Mutating a nanobody against 7,8-dihydroneopterin aldolase

The target was 7,8-dihydroneopterin aldolase, an enzyme of folate biosynthesis, and the binder was a nanobody (VHH).

Target sequence: MGMIRINNLRFHTFNGVLPEERRNGQQLGLDIAIKYPIETKVQHDDVHETINYAAVRNVVDEFVTTHSYKLIESLANHLLQTLLTSFPAADAINIKIRKYSVPMPGIFDDVEIEVEGTPNGK

Starting nanobody: QLQLVESGGGLVQAGGSLRLSCTASGSTYAMGWFRQGPGKEREFVAYIQVSSGTTYYADSVKGRFTISRDNAKNTLYLQMNSLKSEDTAVYYCAARPPGSNNLAFVWGKGTRVTVSS

Predicted complex (target, then binder):
């Protein structure tokens, strides 16, 4: 069982609770991890035997461009379902979303939301 | 250093049509249009992924607006038909430059569209 990872994909989005976040936008960081049996499925050096990470990036790009949510938890949940639907060959998908500008007291680098799912809904 | 130059905005009567253009100075991964009405938030209008040719539209413009691209001219178009007063806004061209880990937008200066009743 292997893992296909897209690490620290940075994107600008118009998501957020605050009106200025939705007006001006903000940058988020995204990690995607796809559980896939590389060692048994990729036998003939053929892109059709694997999950194409460029296709994954394209789905993310479309989703974050065309959808807006107040909560990063909602963004994460809906993005997870979109990826599970688009890549049903994955055994599991894990998503981490980082928000760097958090309007609360304290010294933080970011707040991170993690969600995980399987194509079978469990 | 990617630069975007919009044109084609103007004043038009409700029910009329306009075609916006946006010329990019370099390679793009994807391009699109956003708009901002007076006192409103910038909102998504239409988007095209250059590699796949796949297009996306906001529900408010489906069936009235068509996004297209001329690869030879490196130019993005927005054909706007059946214009309504609610379409009044500054329209911004946006592009994602090529890159493995960056989905940041480069923005044009905007072109104003005014729809009079």
């Amino acid at each position: 069982m292997g893992m296909i990872r897209i690490n620290n994909l940075r994107f600008h989005t118009f998501n957020g609770v605050l009106p200025e976040e939705r007006r001006n936008g903000q940058q988020l960081g995204l990690d995607i991890a796809i559980k896939y049996p590389i060692e048994t499925k990729v036998q003939h050096d053929d892109v059709h035997e694997t999950i194409n990470y460029a296709a994954v990036r394209n789905v993310v790009d479309e989703f974050v461009t065309t959808h807006s949510y107040k909560l990063i938890e909602s963004l994460a949940n809906h993005l997870l379902q979109t990826l599970l639907t688009s890549f049903p060959a994955a055994d599991a998908i894990n998503i981490k979303i980082r928000k760097y500008s958090v309007p609360m007291p304290g010294i933080f680098d970011d707040v991170e939301i993690e969600v995980e799912g399987t194509p079978n809904g469990k | 250093q990617l630069q975007l130059v919009e044109s084609g905005g103007g004043l038009v009567q409700a029910g009329g049509s306009l075609r916006l253009s946006c010329t990019a100075s370099g390679s793009t991964y994807a391009m699109g249009w956003f708009r901002q009405g007076p006192g409103k938030e910038r909102e998504f209008v239409a988007y095209i992924q250059v590699s796949s040719g796949t297009t996306y539209y906001a529900d408010s413009v489906k069936g009235r607006f068509t996004i297209s691209r001329d690869n030879a001219k490196n130019t993005l178009y927005l054909q706007m038909n059946s214009l309504k007063s609610e379409d009044t806004a500054v329209y911004y061209c946006a592009a994602r430059p090529p890159g493995s880990n960056n989905l940041a937008f480069v923005w044009g200066k905007g072109t104003r569209v005014t729809v009079s009743s």

The site on the target combined a helical face, running from Arg57 to Thr66, with a strand from Leu9 to His12 and the outlying Phe14, Arg22 and Gln27. Residues are numbered sequentially along each chain, not by an antibody scheme.

Every structure and outcome here reflects a computed view of the interface, not a laboratory measurement. In each trial a script made mutations in the baseline, the best nanobody so far. The first baseline was the starting design, which could not be placed reliably on the target.

1. The predicted outcome of Tyr29 to Trp, Ser100 to Tyr and Phe105 to Tyr for engagement of the target was a loss. Neither this variant nor the baseline had a dependable pose, so no contact could explain why the larger aromatic side chains fared worse. The starting design stayed.

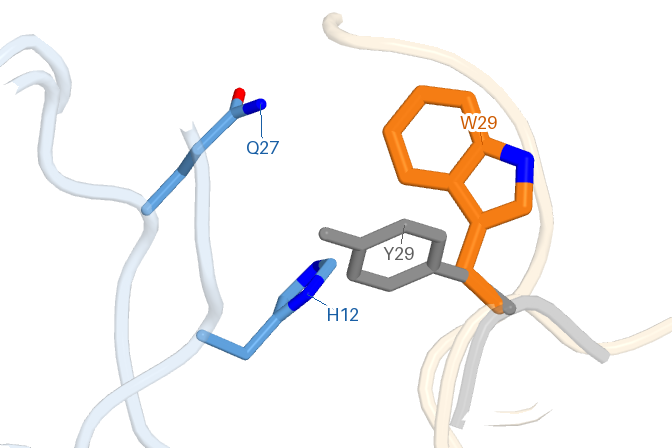
Tyr29 to Trp is shown in an overlay near target His12 and Gln27, with the old side chain gray, the new one orange and target residues blue. Throughout, dashed lines are the polar contacts of just the one model drawn; the text counts only contacts that most of the models share.

2. My read on Gln49 to Arg, Ser100 to Glu and Phe105 to Gln was a probable loss in predicted affinity. The more polar side chains left the nanobody's placement just as uncertain, again offering no contacts to interpret, and they were dropped.

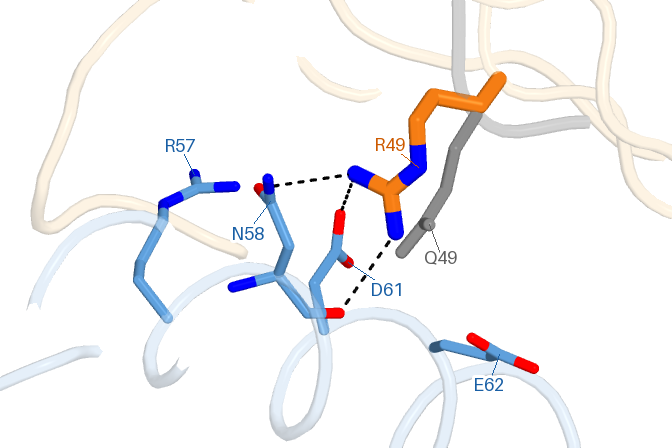
Gln49 to Arg is shown with target Arg57, Asn58, Asp61 and Glu62.

3. In the model, Tyr29 to Gln and Ala104 to Ile appeared to leave the nanobody better at binding the target. A credible pose emerged, in which Gln29 hydrogen-bonded to target Arg57 and Ile104 lay against target Arg10, Phe11, His12 and Gln27. Isoleucine offers much more nonpolar surface than alanine and may have anchored the loop on the strand, although neither mutation was tested alone. Both entered the baseline.

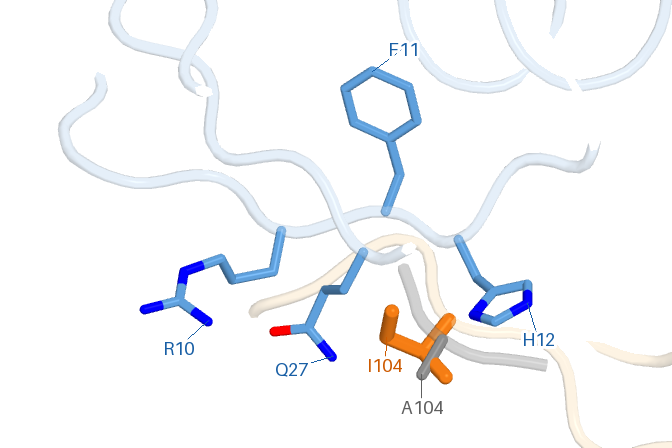
Ala104 to Ile is shown with target Arg10, Phe11, His12 and Gln27.

4. Carrying Asn101 to Trp and Leu103 to Tyr, the nanobody was expected to attach far less firmly. Asn101 had only grazed target Leu9, but Leu103 had nestled among target Leu9, Phe11, Val60 and Asp61, its backbone hydrogen-bonded to that of target Arg10. This largely nonpolar spot between strand and helix may have been a poor fit for tyrosine's ring and hydroxyl. The variant had no reliable pose and was discarded.

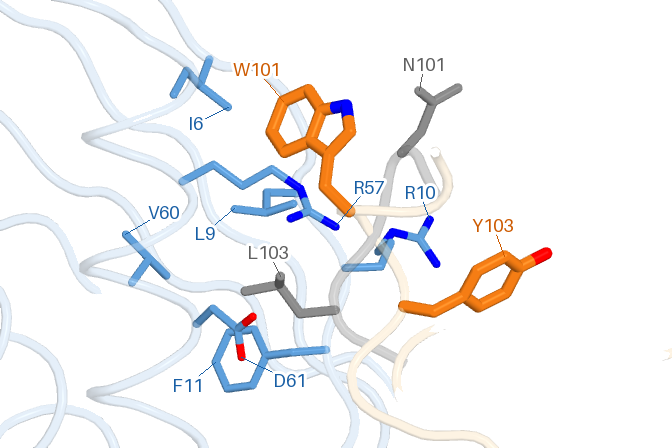
Leu103 to Tyr and Asn101 to Trp are shown in an overlay with target Leu9, Phe11, Val60 and Asp61.

5. For Tyr47 to Thr and Leu103 to Ile, the computed call was far worse. Tyr47 had hydrogen-bonded to target Asp61 and rested against both it and target Thr65, a reach that threonine probably could not match. Isoleucine keeps leucine's size but branches closer to the backbone, which may also have spoiled the fit. The placement became uncertain, and the baseline stood.

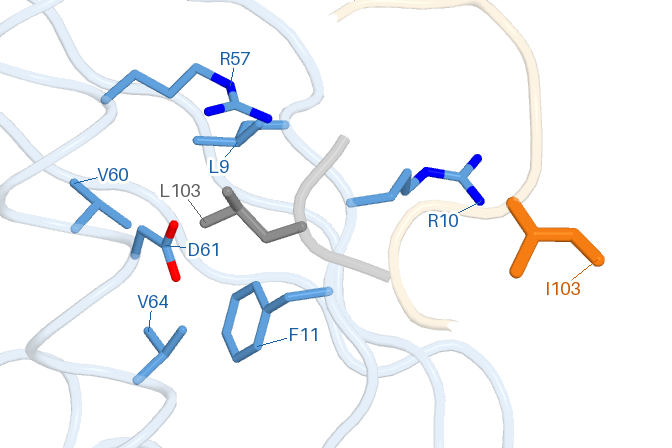
Leu103 to Ile is shown in an overlay with target Leu9, Phe11, Val60 and Val64.

6. The predicted outcome of Gln49 to Val and Ser100 to Asp for engagement was essentially no change. Binder position 49 traded a glancing contact with target Asn58 for one with target Glu62. Asp100 leaned on target Arg57, which serine had only brushed, and the backbone of binder Gly99 gained a hydrogen bond to that arginine. These extra contacts brought no net benefit, and neither mutation was kept.

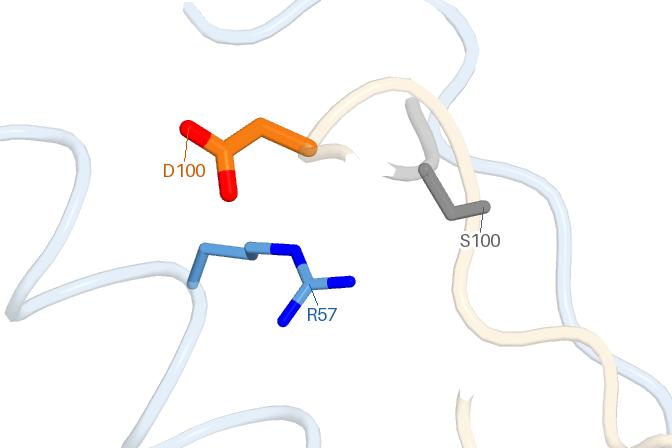
Ser100 to Asp is shown in an overlay beside target Arg57.

7. I read Tyr47 to His, Asn101 to Leu and Asn102 to Ile as probably a large loss in modelled affinity. Asn102 had lain against target Arg10, with a backbone hydrogen bond to target Arg57. Greasy replacements may have disturbed this loop, or the shorter histidine may have missed Tyr47's bond to target Asp61. No trustworthy pose remained to distinguish these ideas, and the set was rejected.

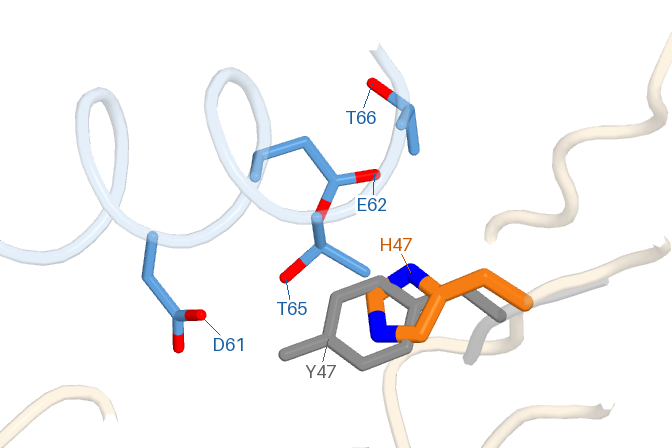
Tyr47 to His is shown with target Asp61, Glu62, Thr65 and Thr66.

8. In the model, Tyr56 to Asn, Arg96 to Lys and Leu103 to Arg appeared to leave the nanobody far worse at binding. Tyr56 had covered target Glu62 and Thr66, while Arg96 had made a salt bridge with target Asp61 and a hydrogen bond to target Thr65. Shortening both while putting a charge in Leu103's nonpolar seat plausibly explained why no clear pose survived. The baseline was unchanged.

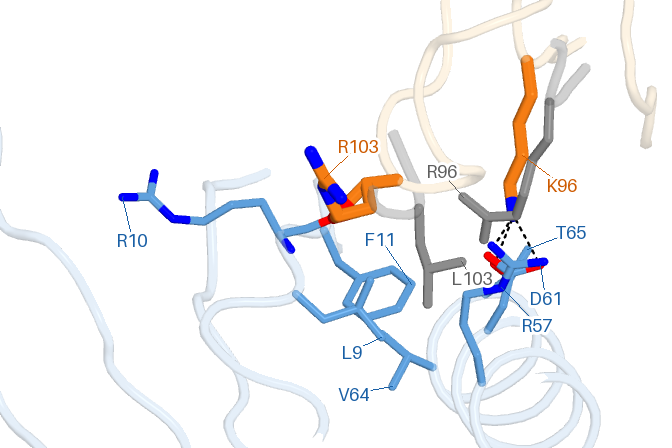
Leu103 to Arg and Arg96 to Lys are shown with target Leu9, Phe11, Asp61 and Thr65.

9. Carrying Gln29 to Tyr, Pro97 to Ser and Asn102 to Asp, the nanobody was predicted to attach more firmly. The contacts did not explain why. The restored Tyr29 bonded to target Arg57 as glutamine had, position 97 still made no lasting contact, and Asp102 kept asparagine's interactions with target Arg10 and Arg57. A negative charge near two arginines may have helped. All three mutations joined the baseline.

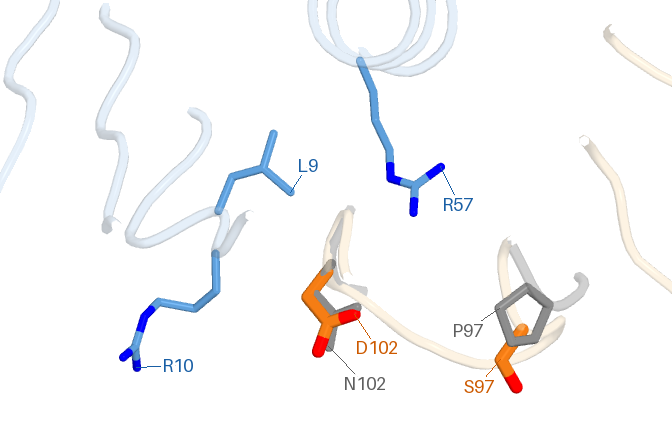
Asn102 to Asp and Pro97 to Ser are shown with target Leu9, Arg10 and Arg57.

10. For Ala30 to Phe, Arg96 to His and Leu103 to Phe, the modelled call was far worse, with no dependable placement. Ala30 had made no consistent contact with the target. Histidine, short and mostly uncharged, was unlikely to reproduce Arg96's salt bridge to target Asp61, and phenylalanine may have been too bulky for Leu103's niche despite being nonpolar. None was retained.

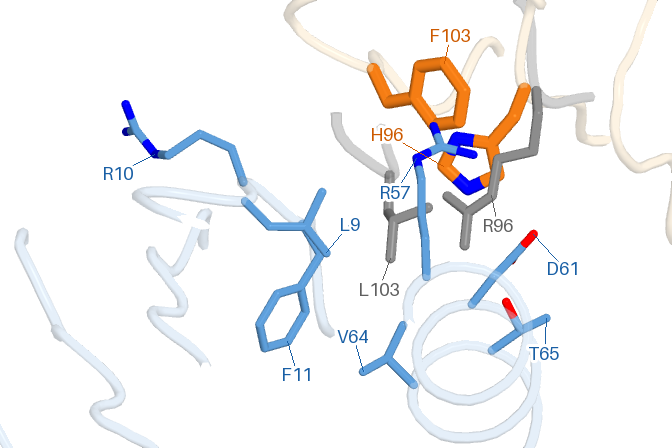
Leu103 to Phe and Arg96 to His are shown in an overlay with target Leu9, Phe11, Asp61 and Thr65.

11. The computed outcome of Ser100 to Ile and Asp102 to Pro for engagement was a large loss. Ser100 had only skimmed target Arg57, whereas Asp102 had engaged that residue and target Arg10. Proline removes the charge and restricts the backbone, so it may have distorted the loop just before binder Leu103. The pose became unreliable, and the pair was dropped.

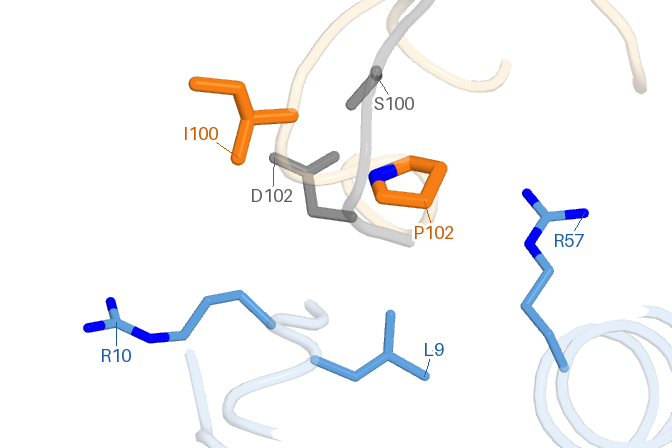
Asp102 to Pro and Ser100 to Ile are shown with target Leu9, Arg10 and Arg57.

12. My read on Tyr29 to Leu, Asp102 to Asn and Leu103 to Phe was probably a steep fall in predicted affinity. Asparagine at 102 had supported a pose before, so the lack of one here pointed toward the other mutations. Leucine has no polar side-chain group to offer Tyr29's partner, target Arg57, and phenylalanine again changed the shape facing target Leu9 and Phe11. The baseline held.

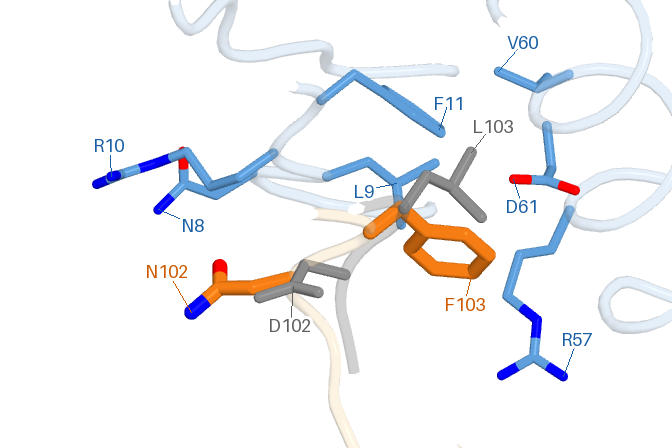
Leu103 to Phe and Asp102 to Asn are shown with target Leu9, Arg10, Phe11 and Arg57.

13. In the model, Tyr29 to Glu, Tyr47 to Pro and Leu103 to Ile appeared to make binding far worse. Both tyrosines had hydrogen-bonded to the target helix, at Arg57 and Asp61 respectively, and the variant had no settled position. Proline may have disrupted the nanobody's own strand. Because Ile103 again came with a replacement of Tyr47, its separate cost remained unknown. The variant was set aside.

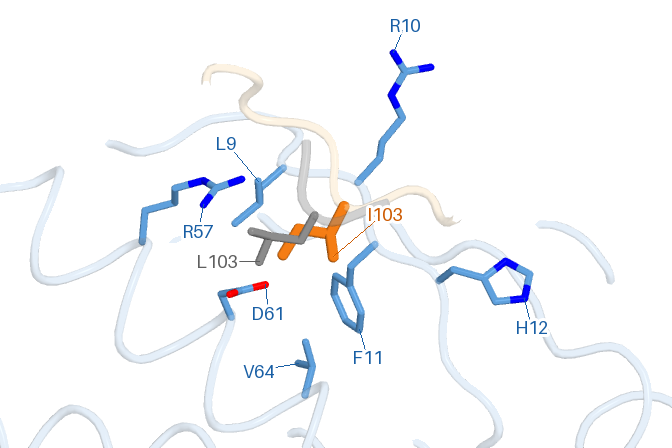
Leu103 to Ile is shown with target Leu9, Arg10, Phe11 and Asp61.

14. Carrying Gln49 to Met, Val50 to Leu and Thr55 to Ile, the nanobody was expected to attach more firmly. Where Gln49 had hardly reached target Asn58, Met49 lay along target Asn58, Asp61 and Glu62. Even polar residues have carbon atoms that a flexible, nonpolar chain can cover. Binder positions 50 and 55 made no steady contact before or after, so methionine was the likeliest contributor, though indirect effects were possible. All three were carried forward.

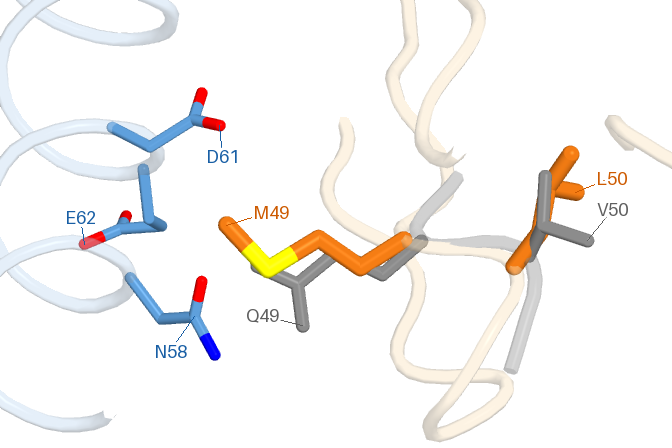
Gln49 to Met and Val50 to Leu are shown with target Asn58, Asp61 and Glu62.

15. For Arg96 to Lys, Ile104 to Pro and Phe105 to Leu, the predicted call was far worse. Ile104 had covered target Phe11, His12 and Gln27, while Arg96 and Phe105 had both met target Thr65. Proline could have bent the loop away from the strand as the other mutations loosened its hold on the helix, but no reliable pose was available to check. The baseline remained.

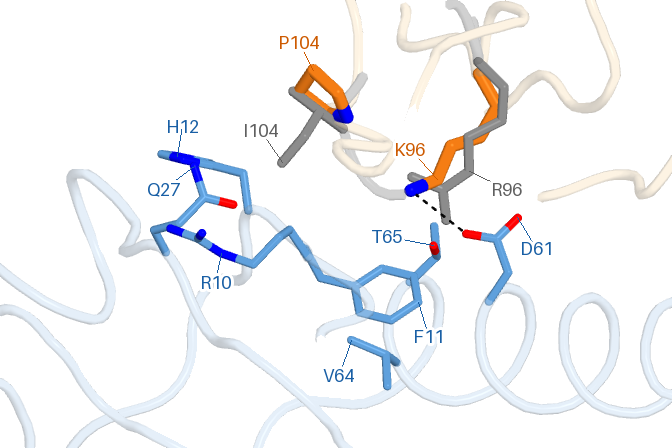
Arg96 to Lys and Ile104 to Pro are shown with target Phe11, His12, Gln27, Asp61 and Thr65.

16. The modelled outcome of Met49 to Tyr, Arg96 to Ser and Leu103 to Lys for engagement was a large loss. Serine could not supply Arg96's salt bridge to target Asp61, lysine brought charge to the position facing target Leu9, Phe11 and Val60, and a rigid ring replaced the pliable methionine beside the helix. Any of these might have caused the uncertain placement, and none was kept.

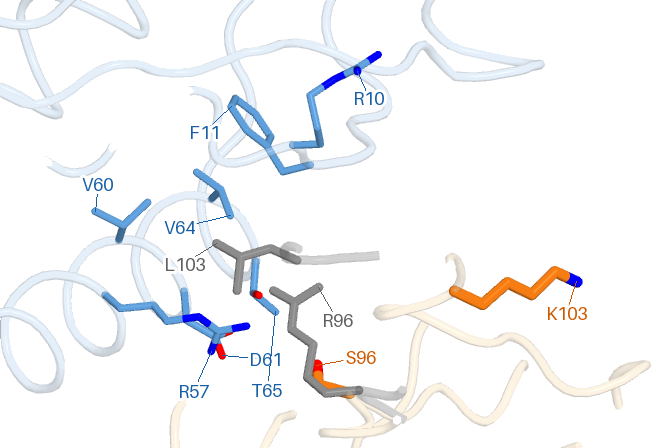
Leu103 to Lys and Arg96 to Ser are shown in an overlay with target Phe11, Val60, Asp61 and Thr65.

17. I read Ser52 to Val, Tyr56 to Arg and Pro98 to Asp as a probable gain in predicted affinity. Arg56 preserved tyrosine's packing against target Glu62 and Thr66 and added a salt bridge to that glutamate. Val52 picked up a faint contact with target Asn58, and position 98 still had no stable partner. The new charge pair was the most direct explanation, though it was not isolated. This variant became the baseline.

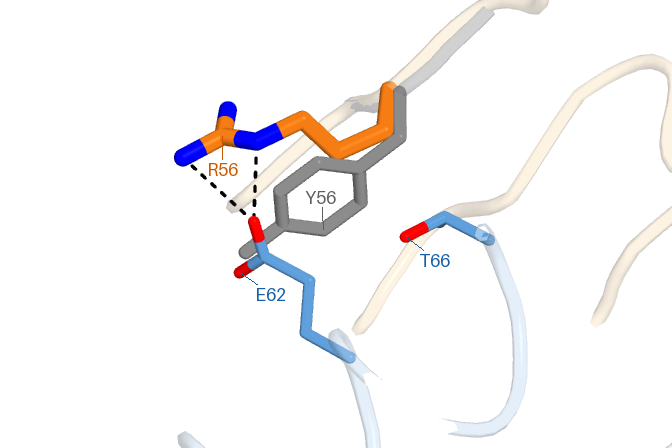
Tyr56 to Arg is shown with target Glu62 and Thr66.

18. In the model, Met49 to Arg, Arg96 to Lys and Ile104 to Met appeared to leave the nanobody far worse at binding. Yet Arg49 gained a hydrogen bond to target Asn58 and a salt bridge to target Asp61, Lys96 kept arginine's partners, and Met104 exchanged target Arg10 for His12. The cost may have lain elsewhere: binder Tyr29 and Tyr47 lost their hydrogen bonds to target Arg57 and Asp61, and binder Phe34 left target Thr65. Attractive local contacts can come at the expense of a wider network. The mutations were discarded.

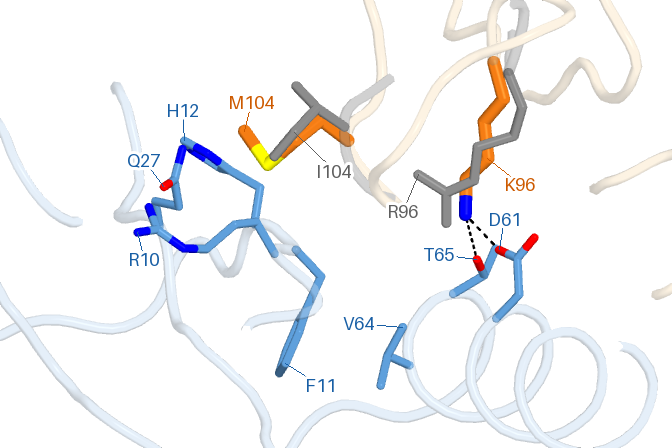
Ile104 to Met and Arg96 to Lys are shown with target Phe11, His12, Gln27, Asp61 and Thr65.

19. Carrying Tyr47 to Leu, Arg56 to Lys and Asp102 to Glu, the nanobody was predicted to attach far less firmly. Lys56 matched arginine's contacts, but Leu47 lost target Asp61 and Glu102 lost the backbone hydrogen bond to target Arg57. Binder Met49 and Ile104 also slipped from target Asn58 and Phe11, respectively. A new backbone bond between binder Leu103 and target His12 apparently could not compensate, and the baseline stood.

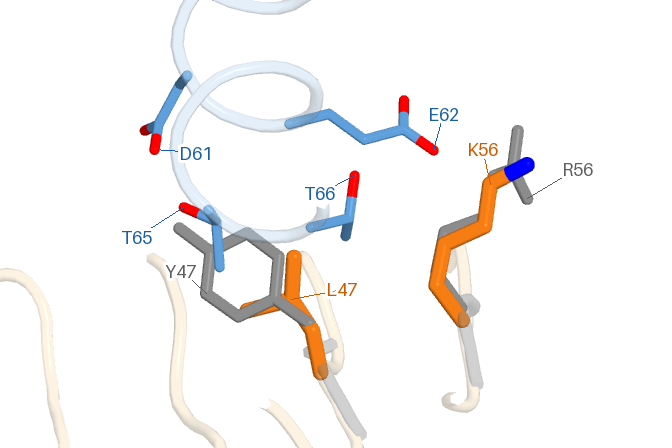
Arg56 to Lys and Tyr47 to Leu are shown with target Asp61, Glu62, Thr65 and Thr66.

The best design overall came from trial 17 and included the mutations accepted in trials 3, 9 and 14, with position 29 back at its original tyrosine. It was predicted to be far better than the start, although its modelled interface carried only moderate confidence.

Final nanobody: QLQLVESGGGLVQAGGSLRLSCTASGSTYAMGWFRQGPGKEREFVAYIMLSVGTIRYADSVKGRFTISRDNAKNTLYLQMNSLKSEDTAVYYCAARSDGSNDLIFVWGKGTRVTVSS

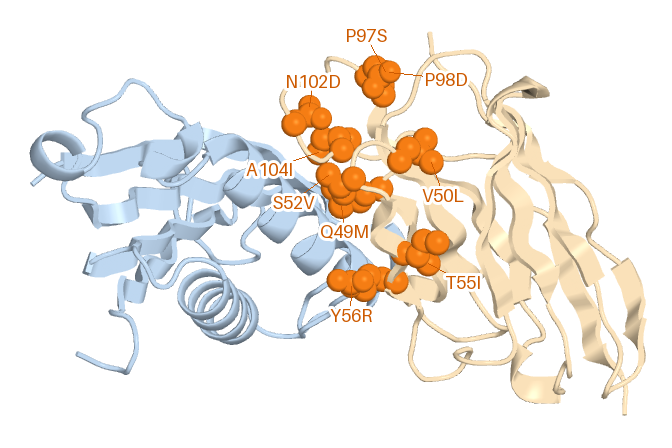
The whole final complex is shown with the target pale blue, the binder pale orange and side chains that differ from the start as orange spheres.

Against the target's strand, the predictions favored aliphatic side chains of a particular shape: binder Leu103 among target Leu9, Phe11 and Val60, and binder Ile104 over target Arg10, Phe11 and Gln27. Beside them, a short polar residue at binder position 102, aspartate in the best design, suited target Arg10 and Arg57.

Along the helix, they favored hydrogen-bonding tyrosines at binder positions 29 and 47, a flexible methionine at 49, and arginines at 96 and 56 to pair with target Asp61 and Glu62, respectively. Binder Phe34, Phe44 and Phe105 gathered around target Thr65. Further out, binder Arg42 and Trp107 met target Phe14, and binder Glu41 paired with target Arg22.

The predictions argued against replacing binder Leu103, Arg96 or Tyr47, even conservatively, and against proline at 102 or 104. Every such variant fared far worse, though each carried other mutations that may have shared the blame. Overall, they favored adding packing and complementary charge while preserving the hydrogen bonds around target Arg57 and Asp61.